Mutating a minibinder against Aflv_2116

The target was the UPF0738 protein Aflv_2116 from Anoxybacillus flavithermus.

Target sequence: MKCGKIKADIMDDGGTNMKIYVHTAEKKENGWYFLCEASLQGLQAKRHMLVDSDACAFAYILEAADAFVYVIMPKEVWGAIKEALRTNEPVFLVGNDATIELEGIHEEVAYLIENIAGNANYGEEMEQAVTAFFE

Starting binder sequence: MIKLSEEEKELAEEIEKRVEEYMKENPGFKSSFRGLPPEEILKKLVFGGISKEDFKKILPPSIVDVMGEPESIWEELKKQKSEFSSDENLSQ

Modelled complex:
Amino acid sequence: MKCGKIKADIMDDGGTNMKIYVHTAEKKENGWYFLCEASLQGLQAKRHMLVDSDACAFAYILEAADAFVYVIMPKEVWGAIKEALRTNEPVFLVGNDATIELEGIHEEVAYLIENIAGNANYGEEMEQAVTAFFE
Amino acid sequence: MIKLSEEEKELAEEIEKRVEEYMKENPGFKSSFRGLPPEEILKKLVFGGISKEDFKKILPPSIVDVMGEPESIWEELKKQKSEFSSDENLSQ
Repeated sequence: MKCGKIKADIMDDGGTNMKIYVHTAEKKENGWYFLCEASLQGLQAKRHMLVDSDACAFAYILEAADAFVYVIMPKEVWGAIKEALRTNEPVFLVGNDATIELEGIHEEVAYLIENIAGNANYGEEMEQAVTAFFE
Repeated sequence: MIKLSEEEKELAEEIEKRVEEYMKENPGFKSSFRGLPPEEILKKLVFGGISKEDFKKILPPSIVDVMGEPESIWEELKKQKSEFSSDENLSQ
């Protein structure tokens, strides 16, 4: 049995992470719609998030057949995120050809906001931005 | 859908168990890792601001046979974190 498969994948990061940028957030009757200009075919919500601290952005994880794709939510849409947390309304990602509910985003963002507060390991800019905006 | 080998599933479960213990000892850190492959769990930890010292304590001994030495894993994930903001944009 090959014991190095995961090792080869993590050490051979020869490609870039695939990212989708949200540029607009729109409130509709049934929730928030985050707009991007990418194909969403074959992508599934994974219920997990990362922080892109260098870009001051949250990243929601989507799963493709062979890889992860990251939905980048920069400060421009943090107002919508804050309101979605307050009202507990669903958040949908709208692409060129499909709409995906970002399931779990409320819990994941709440975790991230709490973890970032007072944590220098996230970087000073990210910590300050999150603290100022979400408090 | 990403398909996990049994070895990857077992490693992910071991990492999750150790992270759960870490969170009990560090109540200011909260997260969930269910359903993620090992590399993504560790990526979530590193992107989530875990210290190098705590990261290395979380790694199970069996990680060496699967993913390599703890220092090498840390350095690769820190590199991925620093490169993440310049990664390819699918939306354009």

All structures and binding outcomes described here were predicted by computation, and none was measured in an assay.

1. The binder was first altered by Lys56 to Leu, at a helix 3 position with no steady target contact. Its predicted grip tightened slightly, and this variant became the incumbent, the design on which further mutations were built. Leucine made no steady contact either, so the interface offered no explanation for the gain.

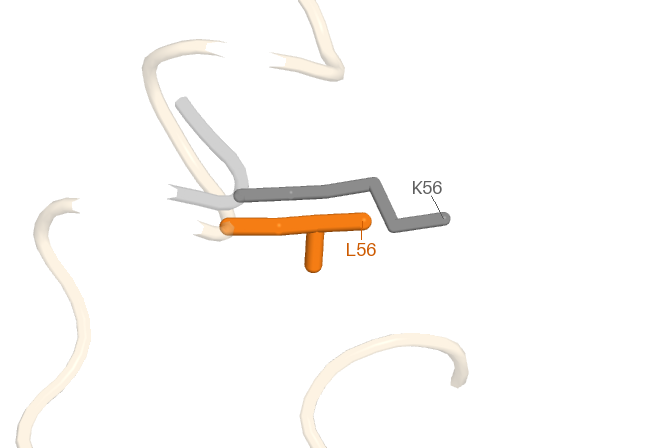
Lys56 to Leu, with the old side chain gray and the new one orange; target residues, blue in close-ups, are too distant to appear here. Dashes in these pictures mark polar contacts in a single prediction; the description keeps to bonds found in a majority of the models.

2. Binder Asp87, a loop residue that hydrogen-bonded to target Asn17 and lay near target Asp12, was changed to Glu. Adding this mutation probably weakened predicted binding, and the incumbent stayed. Glu87 kept the bond and reached target Thr16, but sat near another acid, Asp13. Elsewhere, binder Glu40 lost its hydrogen bond to target Tyr70, which may have contributed.

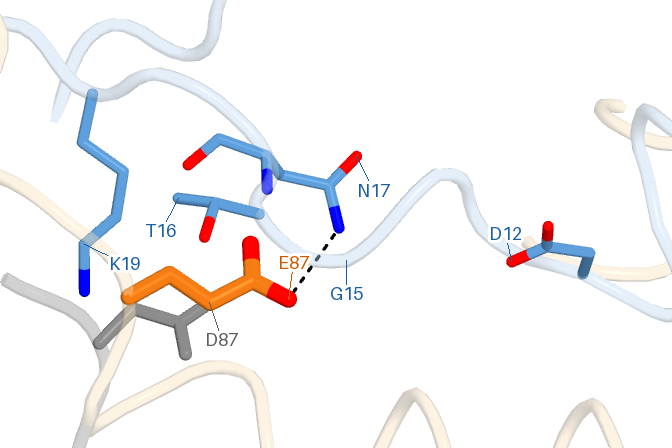
Asp87 to Glu, with target Asp12, Thr16, Asn17 and Lys19.

3. Next door, binder Glu88, which had no lasting contact with the target, became Leu. The variant was predicted to bind about as strongly and was not kept. The pose shifted, but leucine found no surface to bury itself against.

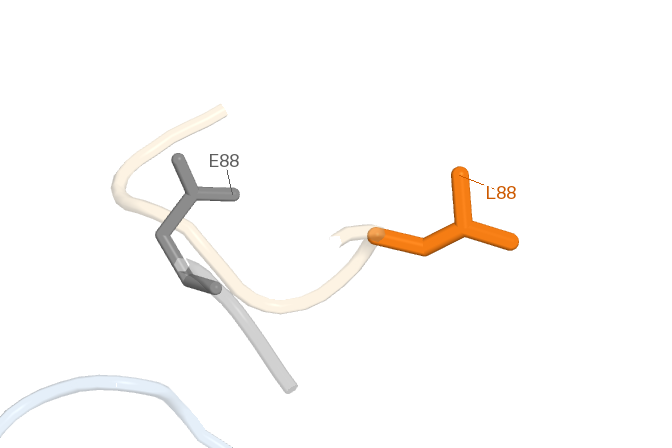
Glu88 to Leu, with the old binder overlaid on the new pose and no target residue within range.

4. Consider Ser91 to Trp in the binder's tail, where serine only grazed target Met18, Lys19, Ile20 and Ala38. It helped predicted binding and joined the incumbent. Trp91 lay against target Met18, Ile20, Leu43, Ala64 and Val69 and hydrogen-bonded to the backbones of Lys19 and Ser39. Its neighbors engaged too, binder Leu90 with target Tyr21 and binder Gln92 with target Ser39. The large indole likely covered a hydrophobic patch that serine could not, anchoring the tail.

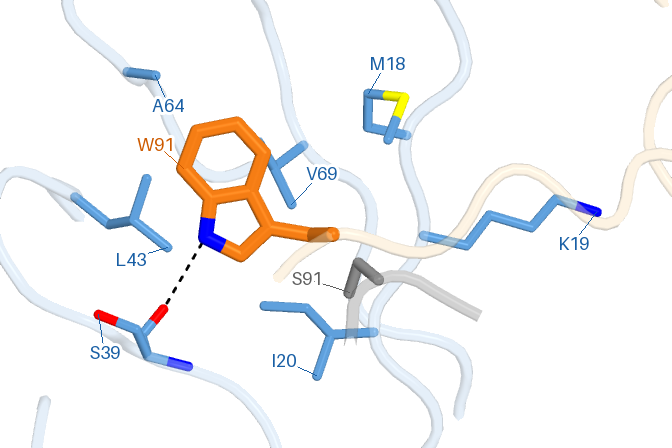
Ser91 to Trp, with target Met18, Lys19, Ile20, Ser39, Leu43, Ala64 and Val69.

5. Four binder mutations came together: Ser32 to Asn, Glu39 to Pro, Gln80 to Glu and Trp91 to Asn. The old residues had met target His48, Ile10 (faintly), Asp13 and the hydrophobic patch, respectively. With all four acquired, the complex was expected to be less stable, and the incumbent stood. In a shifted pose, Asn32 still held target His48, Pro39 met target Cys3, and Glu80 reached target Ile10 and Asn17. Asn91 touched only target Ile20 and Tyr21. Losing the indole was a plausible cause, though it was not tested alone.

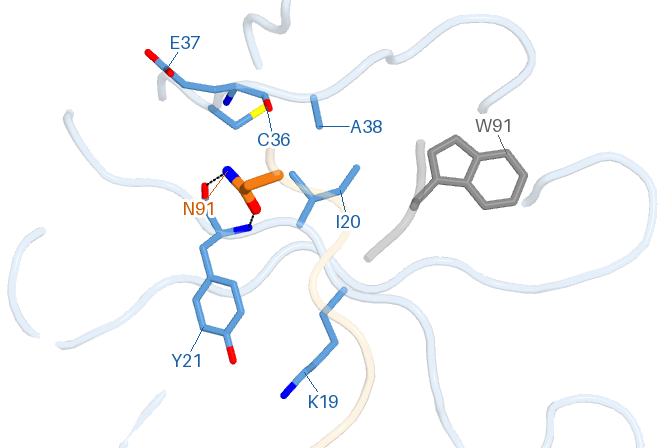
Trp91 to Asn, with the old binder overlaid on the new pose beside target Lys19, Ile20, Tyr21 and Ala38.

6. The binder was altered by Glu76 to Lys in helix 5, where glutamate had rested against target Met11. Its predicted grip loosened greatly, and the variant was dropped. No reliable pose emerged, so the contacts could not say why this charge reversal cost so much in this background.

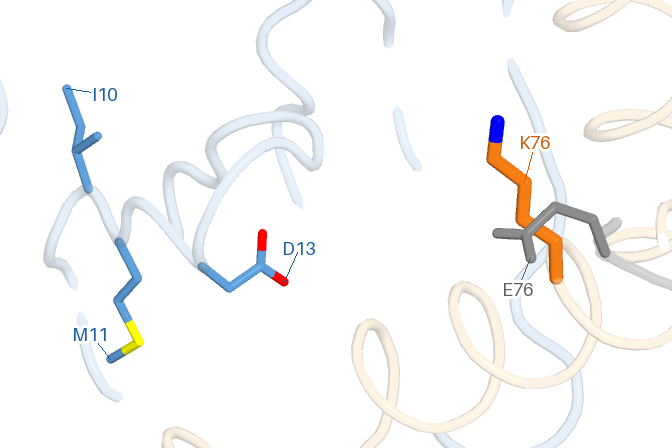
Glu76 to Lys, with target Ile10, Met11 and Asp13.

7. This trial combined Met23 to Lys, Ser31 to Val, Ser32 to Asp and Asp87 to Glu. Binder Met23 had no steady partner, Ser31 brushed target Tyr111, and the backbones of Ser32 and Asp87 bonded to target His48 and Lys19, respectively. Adding the set made predicted binding little different, and it was not kept. Lys23 and Val31 made no steady contact, and both backbone bonds survived. Glu87 gained a bond to target Asn17 while Asp32 sat near the like charge of target Glu108, effects that may have offset each other.

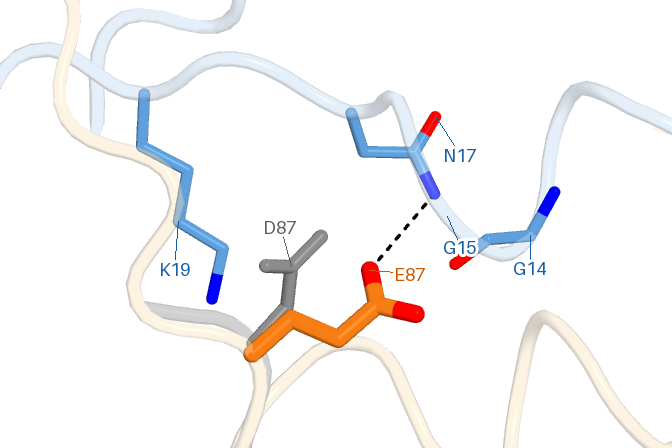
Asp87 to Glu, with target Gly14, Gly15, Asn17 and Lys19.

8. Binder Ile2, which lay against target Glu63, Asp66, Ala67 and Phe68, was trimmed to Val. The variant was predicted to bind about as strongly, leaving the incumbent in place. Valine lost Ala67 but kept the other contacts, including a backbone hydrogen bond to Glu63, so the extra carbon seemed dispensable.

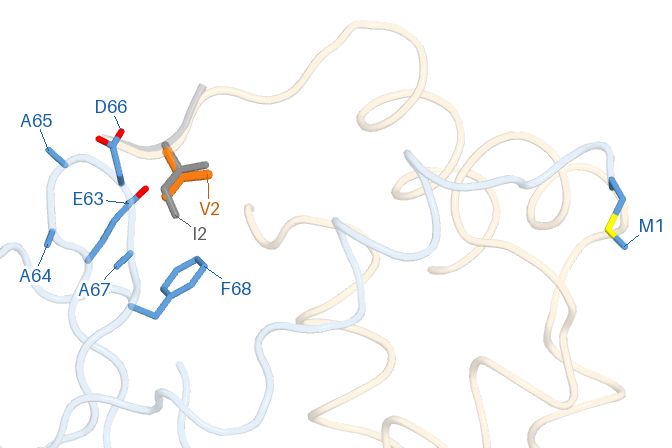
Ile2 to Val, with target Glu63, Ala65, Asp66, Ala67 and Phe68.

9. Take Lys44 to Gln, in binder helix 2. The lysine had hydrogen-bonded to target His48, leaned on Leu50 and formed a salt bridge with Glu108. The mutation badly hurt predicted binding and was discarded. Gln44 made only a hydrogen bond to the backbone of target Met49. Shorter and neutral, it presumably could replace neither lysine's hydrocarbon stem against Leu50 nor its charge beside Glu108.

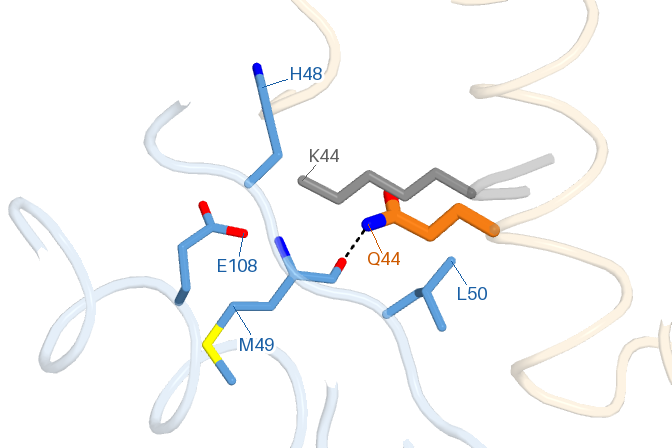
Lys44 to Gln, with target His48, Met49, Leu50 and Glu108.

10. In the binder's tail, Asn89, which touched target Met18 and paired backbone to backbone with Lys19, became Glu. With this mutation the complex was expected to be about as stable as before, and the incumbent remained. Glu89 preserved both interactions and added a bond to target Thr16, suggesting that the amide itself was not required.

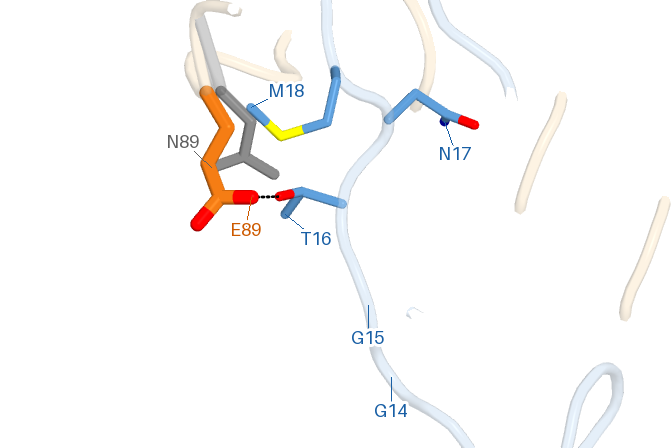
Asn89 to Glu, with target Thr16, Asn17 and Met18.

11. The binder was altered by Ile2 to Met, replacing the side chain that lay across target Glu63, Asp66, Ala67 and Phe68. Its modelled grip stayed much as it was, and isoleucine was retained. Met2 touched target Gln44 and Glu63, while binder Met1 took over the other three contacts, which may have compensated.

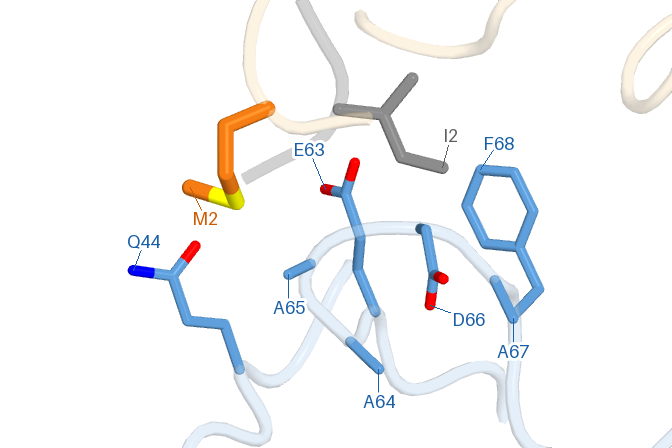
Ile2 to Met, with target Gln44, Glu63, Asp66, Ala67 and Phe68.

12. Binder Arg34, a loop residue whose backbone hydrogen-bonded to target His48, was changed to Asn. Adding this mutation was expected to leave binding about the same, and it was not carried forward. Asn34 made the same bond, as one might expect of an interaction that used only the binder's main chain.

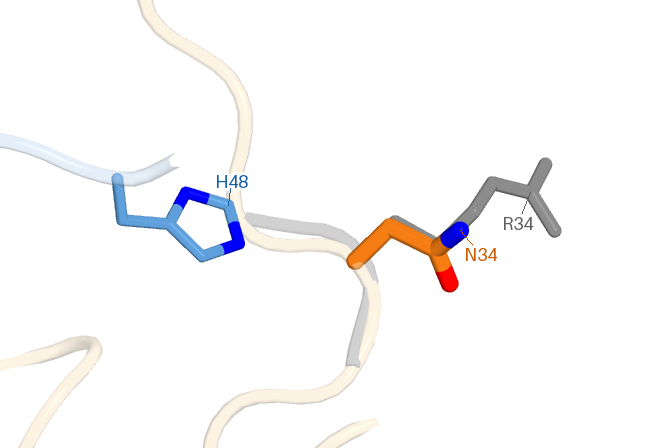
Arg34 to Asn, with target His48.

13. Binder Lys44, the partner of target His48, Leu50 and Glu108, was next changed to Ser. The variant was predicted to bind far less strongly and was rejected. Serine still bonded to His48, but the Leu50 contact and salt bridge were gone, as were the bonds from binder Ser32 and Arg34 to His48. Together with the glutamine result, this suggested that the position needed reach and positive charge beyond simple hydrogen bonding.

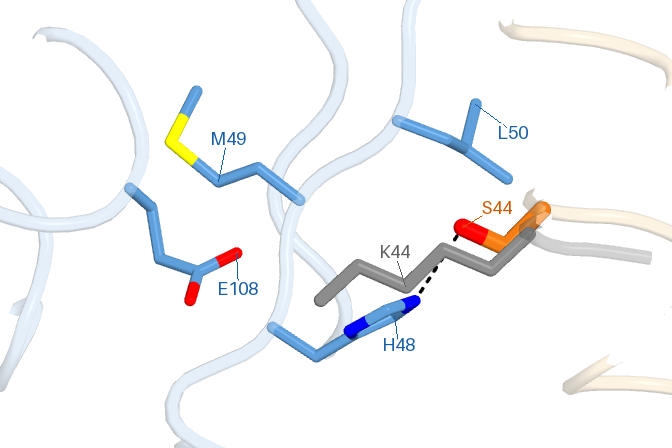
Lys44 to Ser, with target His48, Met49, Leu50 and Glu108.

14. Now consider Lys30 to Met. This binder loop lysine had lain against target Tyr111 and Glu114, forming a salt bridge with the latter, while its backbone bonded to target Asn115. The mutation severely hurt predicted binding and was set aside. The binder could no longer be placed with confidence. Methionine offers similar length without a charge, so loss of the salt bridge was the likely cause.

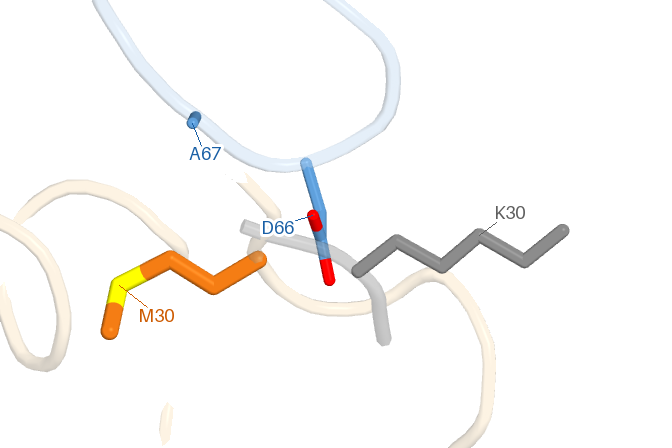
Lys30 to Met, with the old binder overlaid on the new pose beside target Asp66 and Ala67.

15. Binder Ser5, a loop residue without a steady target partner, became Trp. With the larger residue, the complex was predicted to be about as stable, and the incumbent was unchanged. Trp5 found no lasting contact either. The pose shifted and binder Ile2 let go of target Glu63 and Asp66, hinting that those contacts were replaceable.

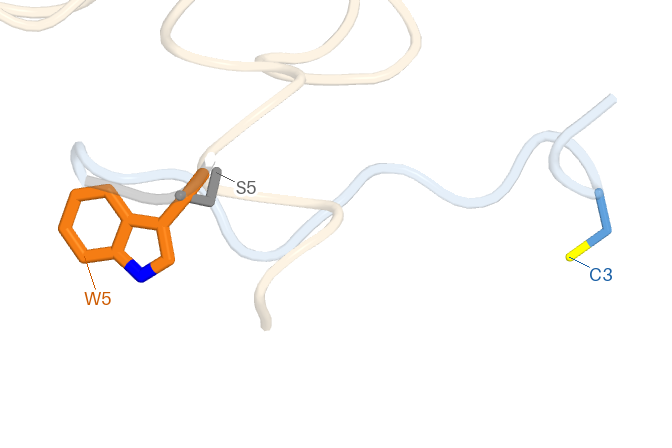
Ser5 to Trp, with target Cys3.

16. The binder was altered by Asn89 to Ser, where asparagine had touched target Met18 and bonded to the Lys19 backbone. Its computed grip loosened sharply, and asparagine stayed. Ser89 had no steady contact, and binder Leu90 came off target Tyr21. Since glutamate had been tolerated, the position may have needed enough side chain to rest on Met18 and keep the tail aligned.

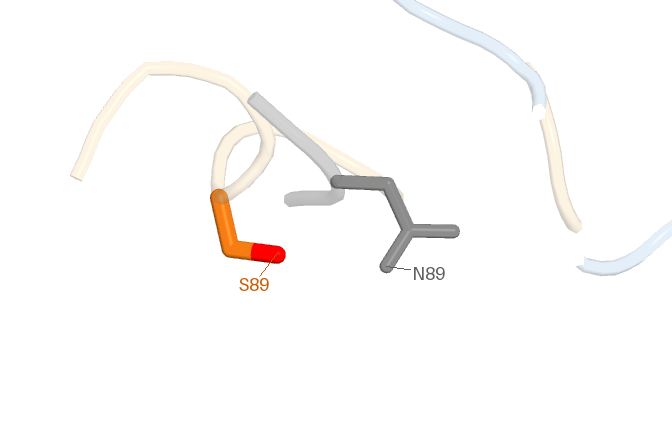
Asn89 to Ser, with the old binder overlaid on the new pose and no target residue near enough to draw.

17. Binder Glu8, in helix 1 and without a persistent target contact, became Leu. Adding this mutation made no appreciable difference to predicted binding, and it was not kept. Leucine also stayed unengaged, so its hydrophobic surface apparently had nothing to work with.

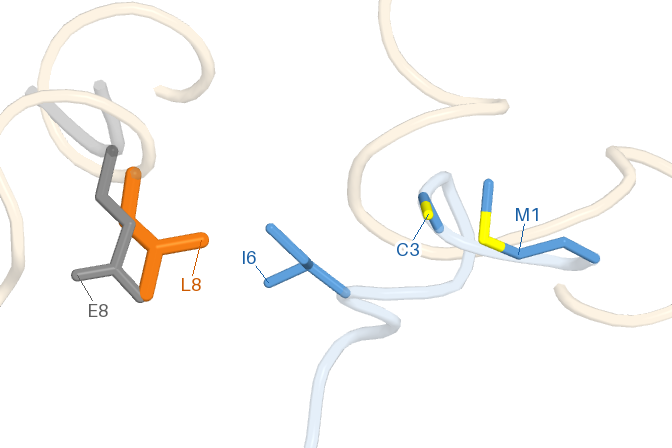
Glu8 to Leu, with target Met1, Cys3 and Ile6.

18. This trial combined Ser31 to Thr, Gly48 to Ser, Glu76 to Lys and Asp87 to Glu. Binder Ser31 had grazed target Tyr111, Glu76 had touched target Met11, and the backbones of Gly48 and Asp87 had bonded to target Tyr122 and Lys19, respectively. The variant was predicted to bind more strongly and became the incumbent. Thr31 and Ser48 reproduced the old contacts, Lys76 merely brushed target Ile10, and Glu87 added a bond to target Asn17. No single mutation could take the credit. Alone, Lys76 had fared far worse and Glu87 probably worse, so their effects seemed to depend on context in a way the contacts did not explain.

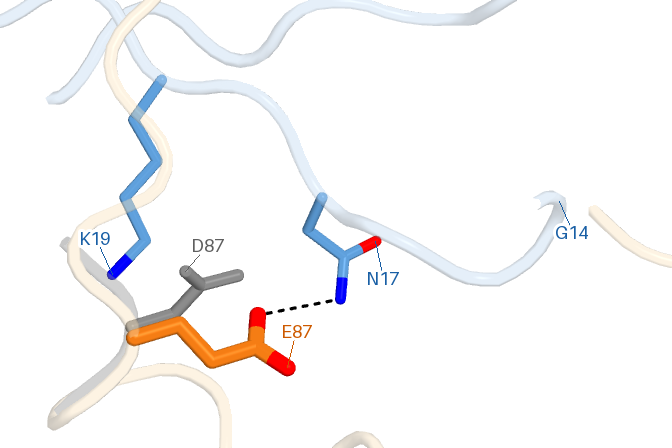
Asp87 to Glu, with target Gly14, Asn17 and Lys19.

19. Take Ile15 to Val, Phe84 to Ile, Ser85 to Lys and Trp91 to Pro together. Binder Ile15 had no steady contact, whereas Phe84, in helix 5, nestled among target Asn17, Lys19, Asp52, Tyr70 and Ile72. Binder Ser85 skimmed the target around Asp52 and Asp54, and Trp91 covered the hydrophobic patch. The set greatly hurt predicted binding and was discarded. No dependable pose remained. Removing two well-packed aromatic rings was a likely cause, although the four effects could not be separated.

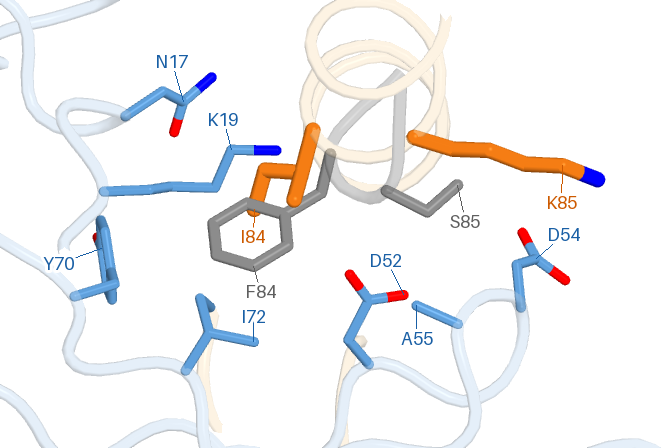
Phe84 to Ile and Ser85 to Lys, with target Asn17, Lys19, Asp52, Asp54, Tyr70 and Ile72.

The best design overall came from trial 18 and carried Ser31 to Thr, Gly48 to Ser, Lys56 to Leu, Glu76 to Lys, Asp87 to Glu and Ser91 to Trp. It had a confidently modelled interface and was predicted to bind far better than the starting design.

Final binder sequence: MIKLSEEEKELAEEIEKRVEEYMKENPGFKTSFRGLPPEEILKKLVFSGISKEDFLKILPPSIVDVMGEPESIWEKLKKQKSEFSSEENLWQ

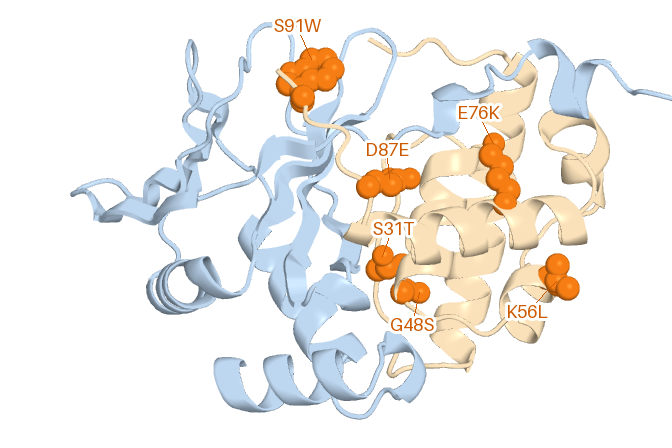
The whole final complex, with the target pale blue, the binder pale orange and side chains that differ from the start as orange spheres.

For this target, the predictions favored a binder with two lysine anchors: Lys30 against target Tyr111 and Glu114, and Lys44 against target His48, Leu50 and Glu108. They also favored a large aromatic side chain at binder position 91, covering target Met18, Ile20, Leu43, Ala64 and Val69. Nearby, binder position 89 seemed to need enough length to reach target Met18, which Asn or Glu supplied. Binder Phe84 looked like a second aromatic anchor, beside target Tyr70 and Ile72, though it was never mutated alone.

Binder positions 32, 34 and 48 bonded through their backbones and kept those bonds with other side chains, and position 2 accepted Val or Met. Hydrophobic residues at the unengaged binder positions 5, 8 and 88 brought no predicted benefit, and leucine at 56 only a slight one. The predictions argued against neutralizing either anchor lysine, shrinking position 89 to serine, giving up Trp91, or introducing Lys76 without the mutations that accompanied it.